A minibinder against a DUF1353 protein

The target is a DUF1353 domain-containing protein from Alteromonadales. Its site is a largely helical surface of aromatic, aliphatic and basic side chains, bordered by an aromatic loop.

Target sequence: MKSKIHITYDENSRLFVLTKPFVTPELTLPIGMKSDGFSSPWFTRWYVSRVDTGWAAAWVHDHCYQNAIKTKAWADLLFYKNLRRCKVKKLKARHMYLGVKYFGKGKY

The starting binder, 74 residues long, meets this surface with three strands and a helix: LNIVITEEPLGKDEGDDDDDDNRPRRVTIQLQDDNGNVLYEAEIYVDKNTTDEEIDAAFARVFLKIKELIKLYQ

Predicted starting complex, target first:
């Protein structure tokens, strides 16, 4: 995914907010979508801060979790696929995926 | 509680293969309390011969153990 994600920080809600739709092959994230940037602050904070292009994968995954898109398993596998599209190295993408598989909780 | 995962390459050869994705790697996984004390640690070794299935199994064993420990410490 070579497209840049466009966000701003909303001081009132203390969340990041999409300022433009973010289009991917499987999903389009709507303008105004809110996220804290990480589904699991104690886990994903350690990895996402080192991979600035991996933010897009996290936003798509958070969209799935917020809206119960398809299944949790589908969303978690999509996370891996999007991390690889973002050029996250295979081993790192793999254990980030496994992290959400075993520790992630969505509205499913 | 915090899960801390670090990855480091192993066995740097004198050759010209520094960019080779085939280099062995050590992944260290720690469960820490809020003060940074290590409550549990595991290491997973990955090299060019390690399959995706073997990686998944190794991480699964560690992550399931951590899930048990989190329940104990909460």
């Amino acid at each position: 995914m070579k497209s840049k994600i466009h966000i701003t920080y909303d001081e009132n809600s203390r969340l990041f907010v999409l300022t433009k739709p973010f289009v991917t092959p499987e999903l389009t994230l709507p303008i105004g979508m809110k996220s804290d940037g990480f589904s699991s602050p104690w886990f994903t904070r350690w990895y996402v801060s080192r991979v600035d292009t991996g933010w897009a994968a996290a936003w798509v995954h958070d969209h799935c979790y917020q809206n119960a898109i398809k299944t949790k398993a589908w969303a978690d596998l999509l996370f891996y696929k999007n991390l690889r599209r973002c050029k996250v190295k295979k081993l790192k993408a793999r254990h980030m995926y496994l992290g959400v598989k075993y520790f992630g909780k969505g509205k499913y | 509680l915090n899960i801390v995962i670090t990855e480091e390459p192993l066995g740097k050869d004198e050759g010209d293969d520094d960019d080779d994705d085939n280099r062995p790697r050590r992944v260290t996984i720690q469960l820490q309390d809020d003060n940074g004390n290590v409550l549990y640690e595991a290491e997973i070794y990955v090299d060019k011969n390690t399959t995706d299935e073997e990686i998944d199994a190794a991480f699964a064993r560690v992550f399931l153990k951590i899930k048990e420990l989190i329940k104990l410490y909460q």

All structures and binding effects described here are predicted by computation, and none has been measured. Each variant is compared with the parent, the best design so far, and its mutations are carried forward only if it becomes the new parent.

The first variant, V27Y, is predicted to be very harmful. Val27, on the binder's second strand, rests against target Leu91, whereas the tyrosine variant has no reliable bound model. The space beside the leucine probably suits a small branched side chain better than a phenol ring.

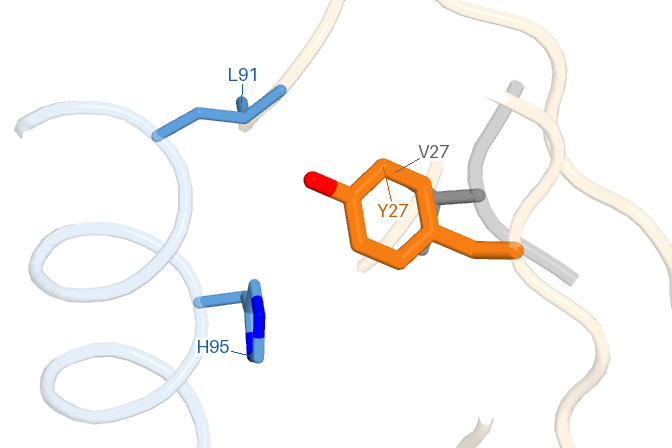
V27Y beside target Leu91 and His95, with the old side chain gray, the new one orange and target residues blue. In every panel, a dashed line is a polar contact in that particular model; the description keeps to bonds found in a majority of the models.

Together, I5H, D52M and F59L are predicted to weaken binding greatly. In the parent, Ile5 on the first strand grazes target Tyr47 and His95. On the binder's helix, Asp52 forms a salt bridge with target Lys90, and Phe59 covers target His95 and Leu98. The variant cannot be placed with confidence. Methionine cannot preserve the charge pair, but its share of the loss is unknown.

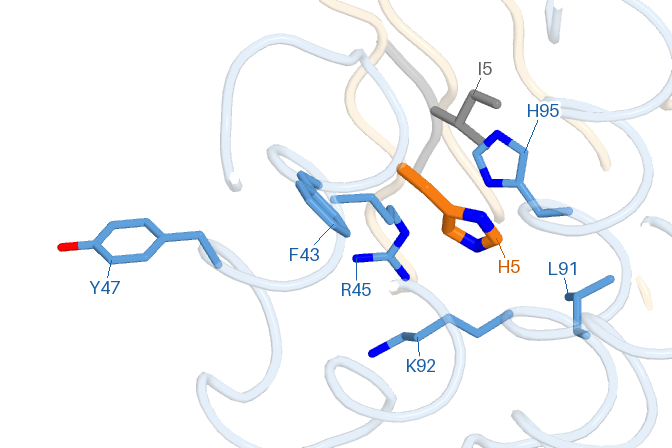
I5H among target Phe43, Arg45, Tyr47, Leu91, Lys92 and His95.

I66L is inferior by the score. Ile66 on the binder's helix contacts target Phe103, and with leucine the binding mode becomes uncertain. Since the two side chains are equal in size, the position of the branch may matter here.

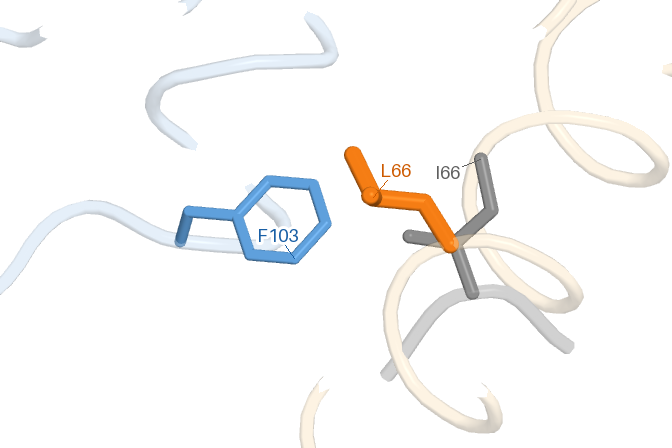
I66L next to target Phe103.

The combination of I3F, E7D and V46Y is predicted to destabilize the complex severely. All three lie on the binder's strands, where Ile3 meets target Trp42 and Phe103, while Glu7 and Val46 lean on target Leu91. No dependable arrangement emerges for the variant. Two added rings and a shortened acid could each disturb the fit.

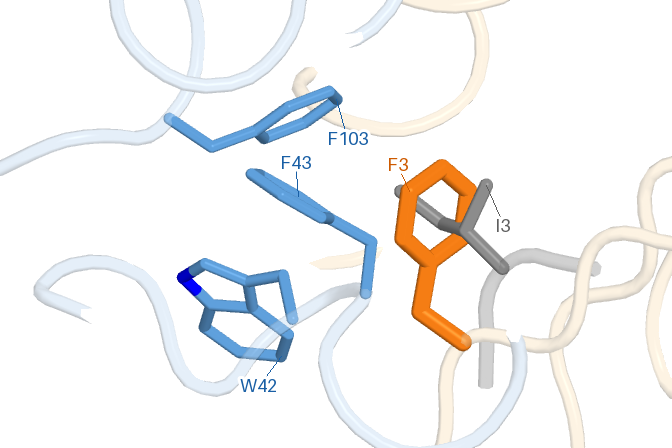
I3F with target Trp42, Phe43 and Phe103.

Pairing V46F with I70M is predicted to be highly harmful. Val46 on the binder's third strand touches target Leu91, and Ile70 on its helix only brushes target Phe103. The new contacts cannot be assigned reliably. Crowding near Leu91 would fit both aromatic replacements of Val46, although neither is made alone.

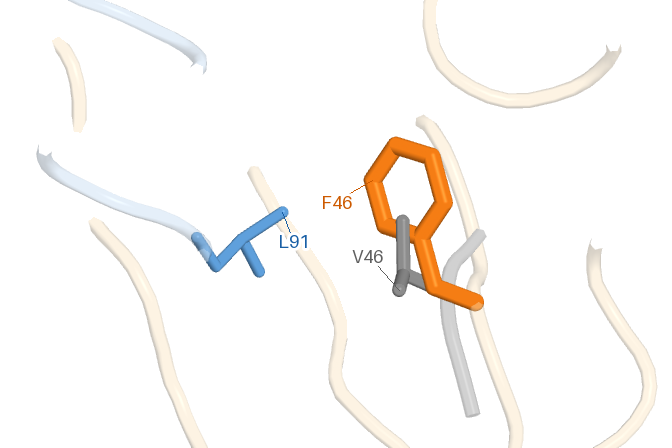
V46F beside target Leu91.

D56Y is predicted to weaken binding sharply. Asp56 on the binder's helix forms a salt bridge with target Arg94 and lies against target Leu98. Tyrosine removes the charge and adds bulk, and no convincing complex remains, which suggests that the ion pair matters.

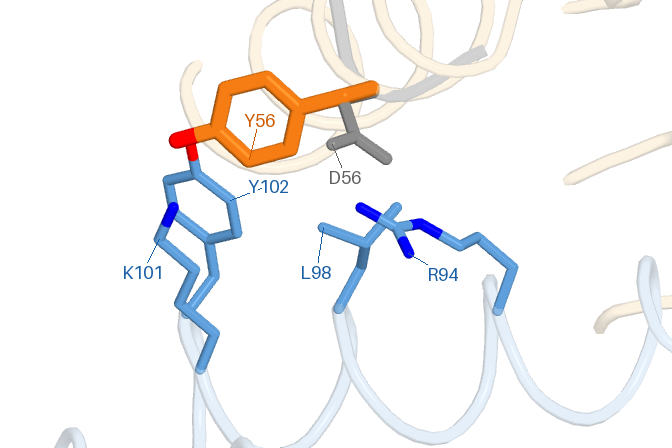
D56Y laid onto the parent's pose, near target Arg94, Leu98, Lys101 and Tyr102.

The variant with R25M and D56F is far inferior by the score. Arg25 on the parent's second strand contacts target Leu91, and Asp56 pairs with target Arg94. With both binder charges removed, the placement is uncertain. Losing the aspartate may be enough to explain this, so Met25 cannot be judged separately.

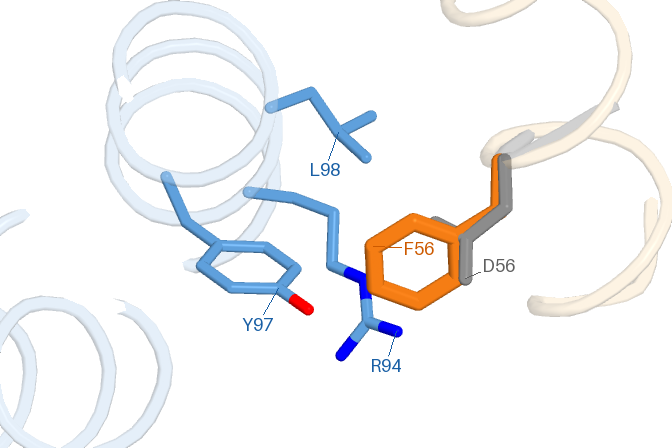
D56F superimposed on the parent's pose, with target Arg94, Tyr97 and Leu98.

D56L alone is predicted to destabilize the complex greatly. Leucine is closer to aspartate in shape and might suit target Leu98, yet it too yields no trustworthy bound model. The likely common cause is loss of the carboxylate facing target Arg94.

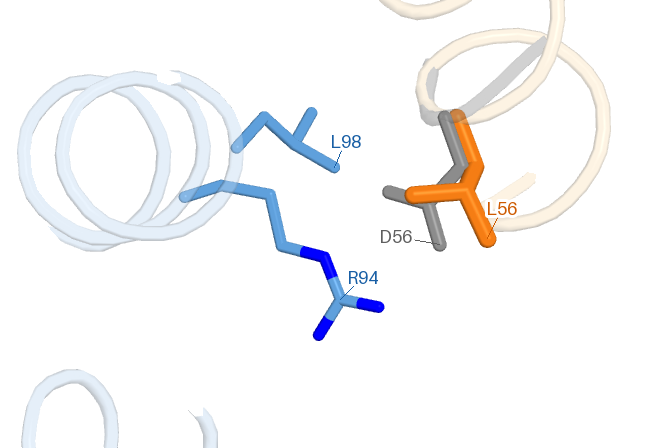
D56L laid onto the parent's pose, beside target Arg94 and Leu98.

Combining I3V, A60M and I70F is predicted to be very harmful. It shortens binder Ile3, which contacts target Trp42 and Phe103, and enlarges two helix residues: Ala60 against target Tyr102, and Ile70 at the edge of target Phe103. Lost packing and new crowding are both plausible, but the modelled complex is too uncertain to distinguish them.

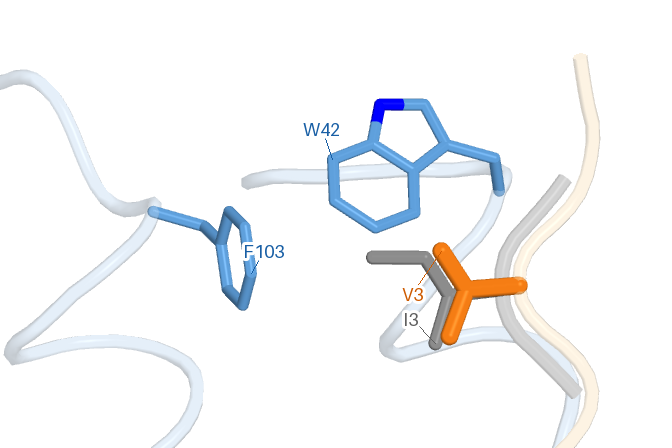
I3V overlaid on the parent's pose, with target Trp42 and Phe103.

R25K is predicted to strengthen binding, and this variant becomes the parent. Lysine keeps both the positive charge and the contact with target Leu91. The gain appears elsewhere, as binder Glu7 acquires hydrogen bonds to target His95 and the backbone of target Lys92. The slimmer lysine may leave the glutamate freer to reach these partners.

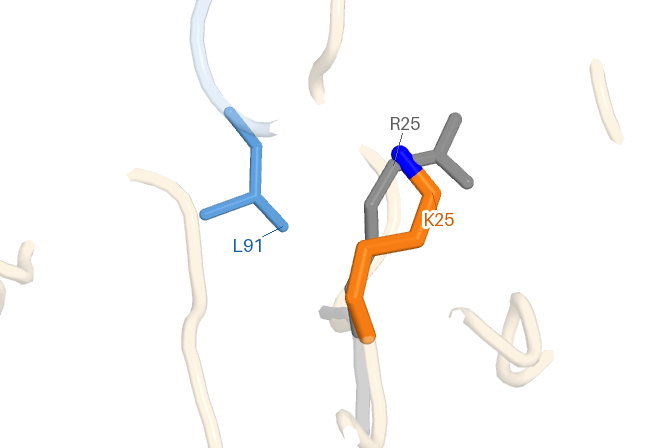
R25K against target Leu91.

D18M with L64W is predicted to weaken binding severely. Asp18, in a binder loop, scarcely reaches target Lys89, while Leu64 on the helix lies against target Tyr102. The variant finds no reliable position on the target. An oversized indole beside Tyr102 is one possible cause, though the loop mutation may contribute.

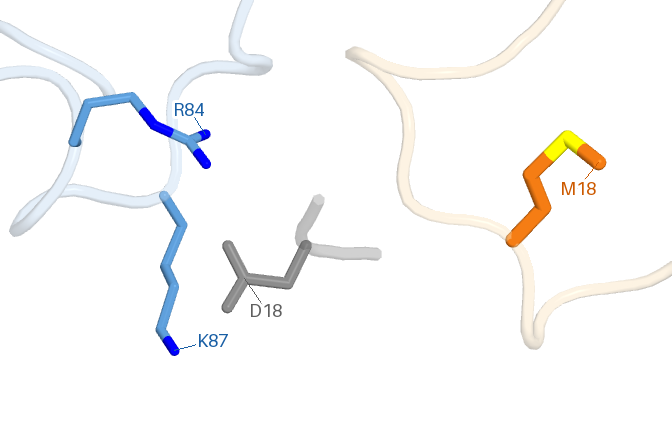
D18M laid onto the parent's pose, near target Arg84 and Lys87.

V4Y and A60G together are predicted to be helpful, and both pass into the new parent. On the binder's first strand, Val4 only grazes target Arg45, whereas Tyr4 packs against it, as aromatic rings often do with arginine. Gly60 gives up most of alanine's contact with target Tyr102, and binder Ile5 loses its packing with target His95. The new tyrosine contact may outweigh these losses, but neither mutation is isolated.

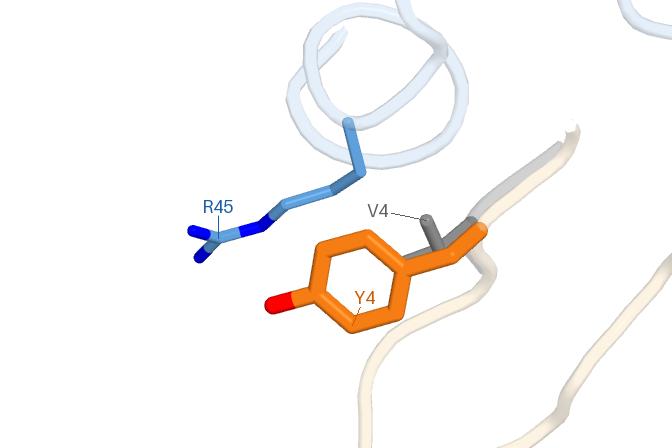
V4Y beside target Arg45.

By the score, I3M with D18E is far inferior. Binder Met3 leaves target Trp42 and Phe103 for Phe43 and His95, forming a backbone-to-backbone hydrogen bond with Phe43. Position 18 has no steady contact before or after. Binder Ile5 gains target Tyr47, and binder Asp21 gains a salt bridge to target Arg84 and a hydrogen bond to the backbone of target Lys90. These additions apparently fail to compensate for what is lost.

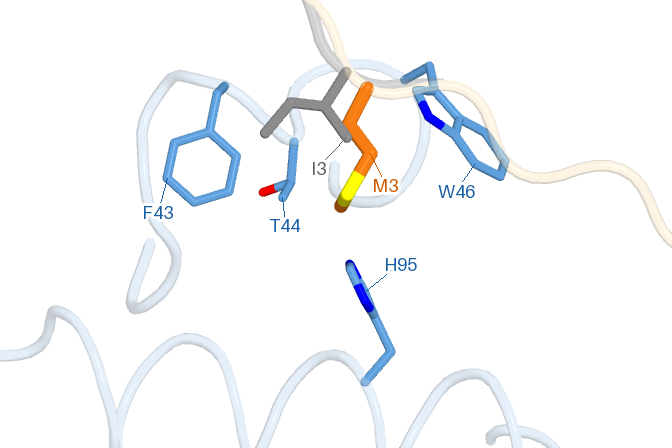
I3M with target Phe43, Thr44, Trp46 and His95, the parent laid onto the new pose.

I3M with Y4K is predicted to destabilize the complex strongly. Met3 again trades target Trp42 and Phe103 for Phe43 and His95, and Lys4 loses the tyrosine's contact with target Arg45. Binder Ile5 gains target Tyr47 and His95, and binder Asp21 pairs with target Arg84. However, binder Glu7 loses its hydrogen bond to His95, and binder Lys25 and Val46 release target Leu91. This loosening of the strands may explain the result.

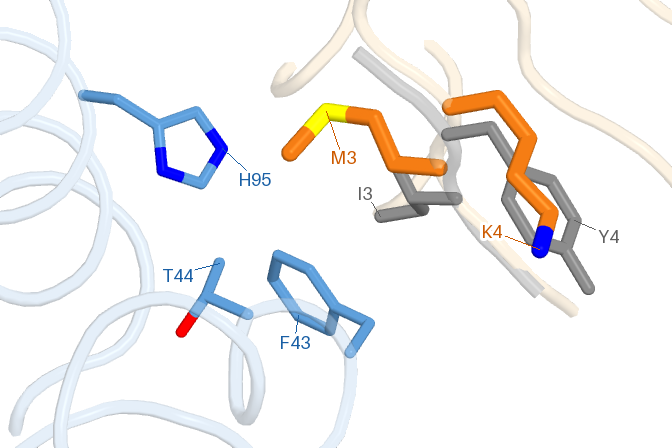
I3M and Y4K near target Phe43, Thr44 and His95, the parent laid onto the new pose.

G60A with L64A is predicted to be very harmful. Restored Ala60 touches target Tyr102 again, but Ala64 no longer reaches that ring. Binder Ile55 and Lys67 gain packing with target Leu91 and Tyr102, respectively. Because earlier parents accommodate Ala60, loss of the leucine's nonpolar surface is the likelier cause, though it is not tested alone.

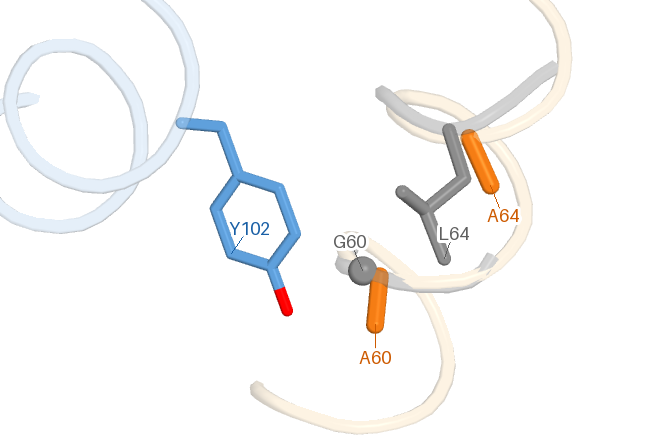
G60A and L64A beside target Tyr102.

The triple mutation I3M, Y4K and E68K is predicted to stabilize the complex, and it gives the new parent. Met3 leaves target Trp42 but now retains Phe103, adds Phe43 and makes a backbone hydrogen bond to target Trp46. Lys4 gives up target Arg45 and just brushes Trp46. Only E68K separates this variant from the unfavorable I3M and Y4K pair, so it makes the difference in this background. Yet helix position 68 has no steady target contact with either residue. The charge reversal presumably acts indirectly, in a way the contacts do not explain.

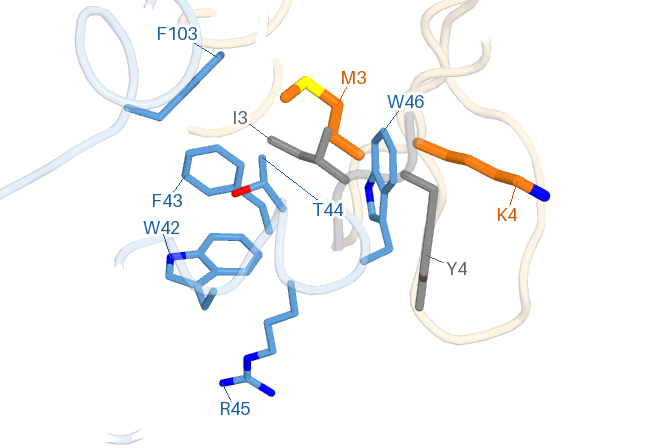
I3M and Y4K among target Trp42, Phe43, Thr44, Arg45, Trp46 and Phe103.

D56V is predicted to weaken binding greatly. Valine cannot maintain the salt bridge to target Arg94, and no credible bound arrangement remains. Small and large hydrophobic replacements thus fare alike, which points to charge more than size.

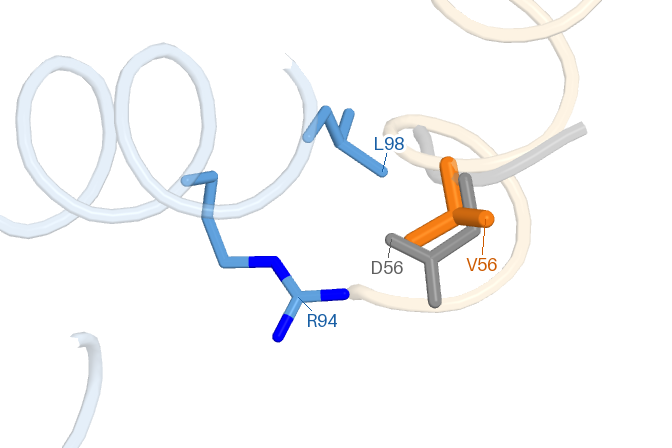
D56V next to target Arg94 and Leu98.

F59S is predicted to be harmless but brings no clear gain, so the parent stays. Binder Phe59 covers target His95 and Leu98, whereas serine forms a hydrogen bond with His95. Binder Val27 gains contact with target Leu91 and His95, while Met3 loses target Phe43 and Glu7 loses its bond to His95. The exchanges seem to balance, perhaps because histidine accepts both aromatic and polar partners.

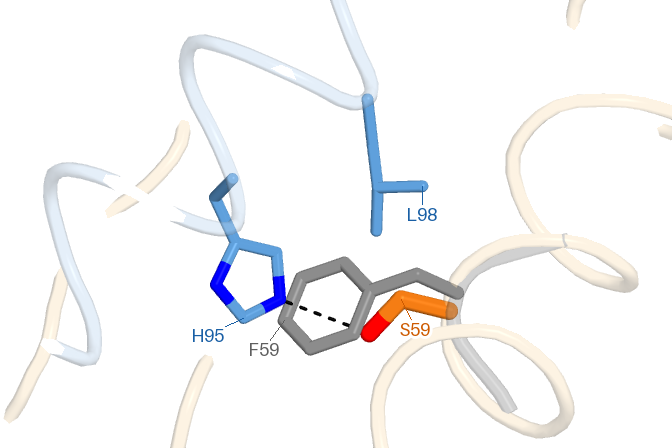
F59S with target His95 and Leu98.

I5F is inferior by the score. Binder Ile5 sits against target Trp46 and Tyr47, but phenylalanine instead meets target Leu91, Lys92 and His95, and the binder shifts. Its Ile29 and Phe63 gain His95, and its Ile55 gains Leu91. Meanwhile Met3 loses target Phe43 and Phe103, and Glu7 loses its bond to the Lys92 backbone. The larger ring appears to find room at the expense of the first strand's other contacts.

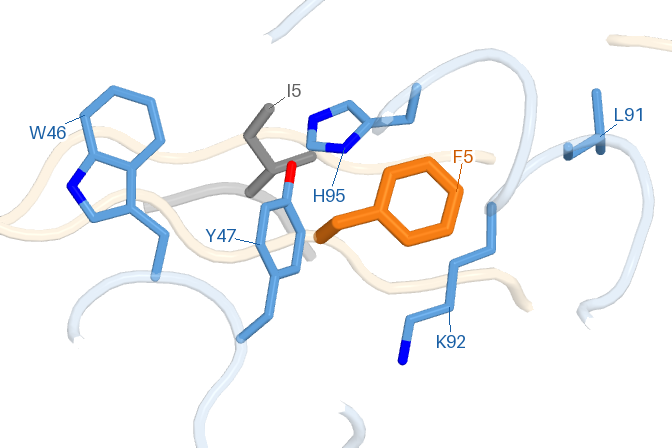
I5F among target Trp46, Tyr47, Leu91, Lys92 and His95.

The best design overall carries I3M, V4K, R25K, A60G and E68K, and is predicted to bind far more strongly than the starting binder, with a confidently modelled interface.

Final sequence: LNMKITEEPLGKDEGDDDDDDNRPKRVTIQLQDDNGNVLYEAEIYVDKNTTDEEIDAAFGRVFLKIKKLIKLYQ

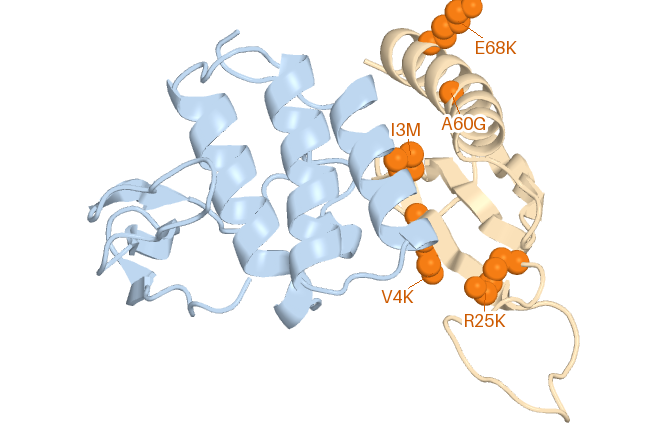
The whole final complex, with the target pale blue, the binder pale orange and side chains that differ from the start as orange spheres.

Against this target, the predictions favor a binder helix that is acidic at one end and hydrophobic further along. The clearest requirement is Asp56 opposite target Arg94, accompanied by Asp52 opposite target Lys90. Binder Phe63, Leu64, Ile66 and Lys67 cover the patch around target Tyr102 and Phe103, with Lys67 also bonding to the Tyr102 backbone, and binder Ile70 reaches target Trp42. Position 59 accepts either phenylalanine or serine against target His95.

On the strands, the predictions favor Lys25 and a compact Val46 against target Leu91, Glu7 hydrogen-bonded to target Lys92 and His95, and Ile5 against target Trp46 and Tyr47. Position 3 does best with an aliphatic side chain that stays on target Phe103, and methionine there is favored only in the company of Lys4 and Lys68. The changes to avoid are hydrophobic replacements of Asp56, aromatic rings at positions 5 and 27, and leucine at 66. Less certainly, since they occur only in combinations, the same applies to rings at 46 and to much larger or smaller side chains at 64.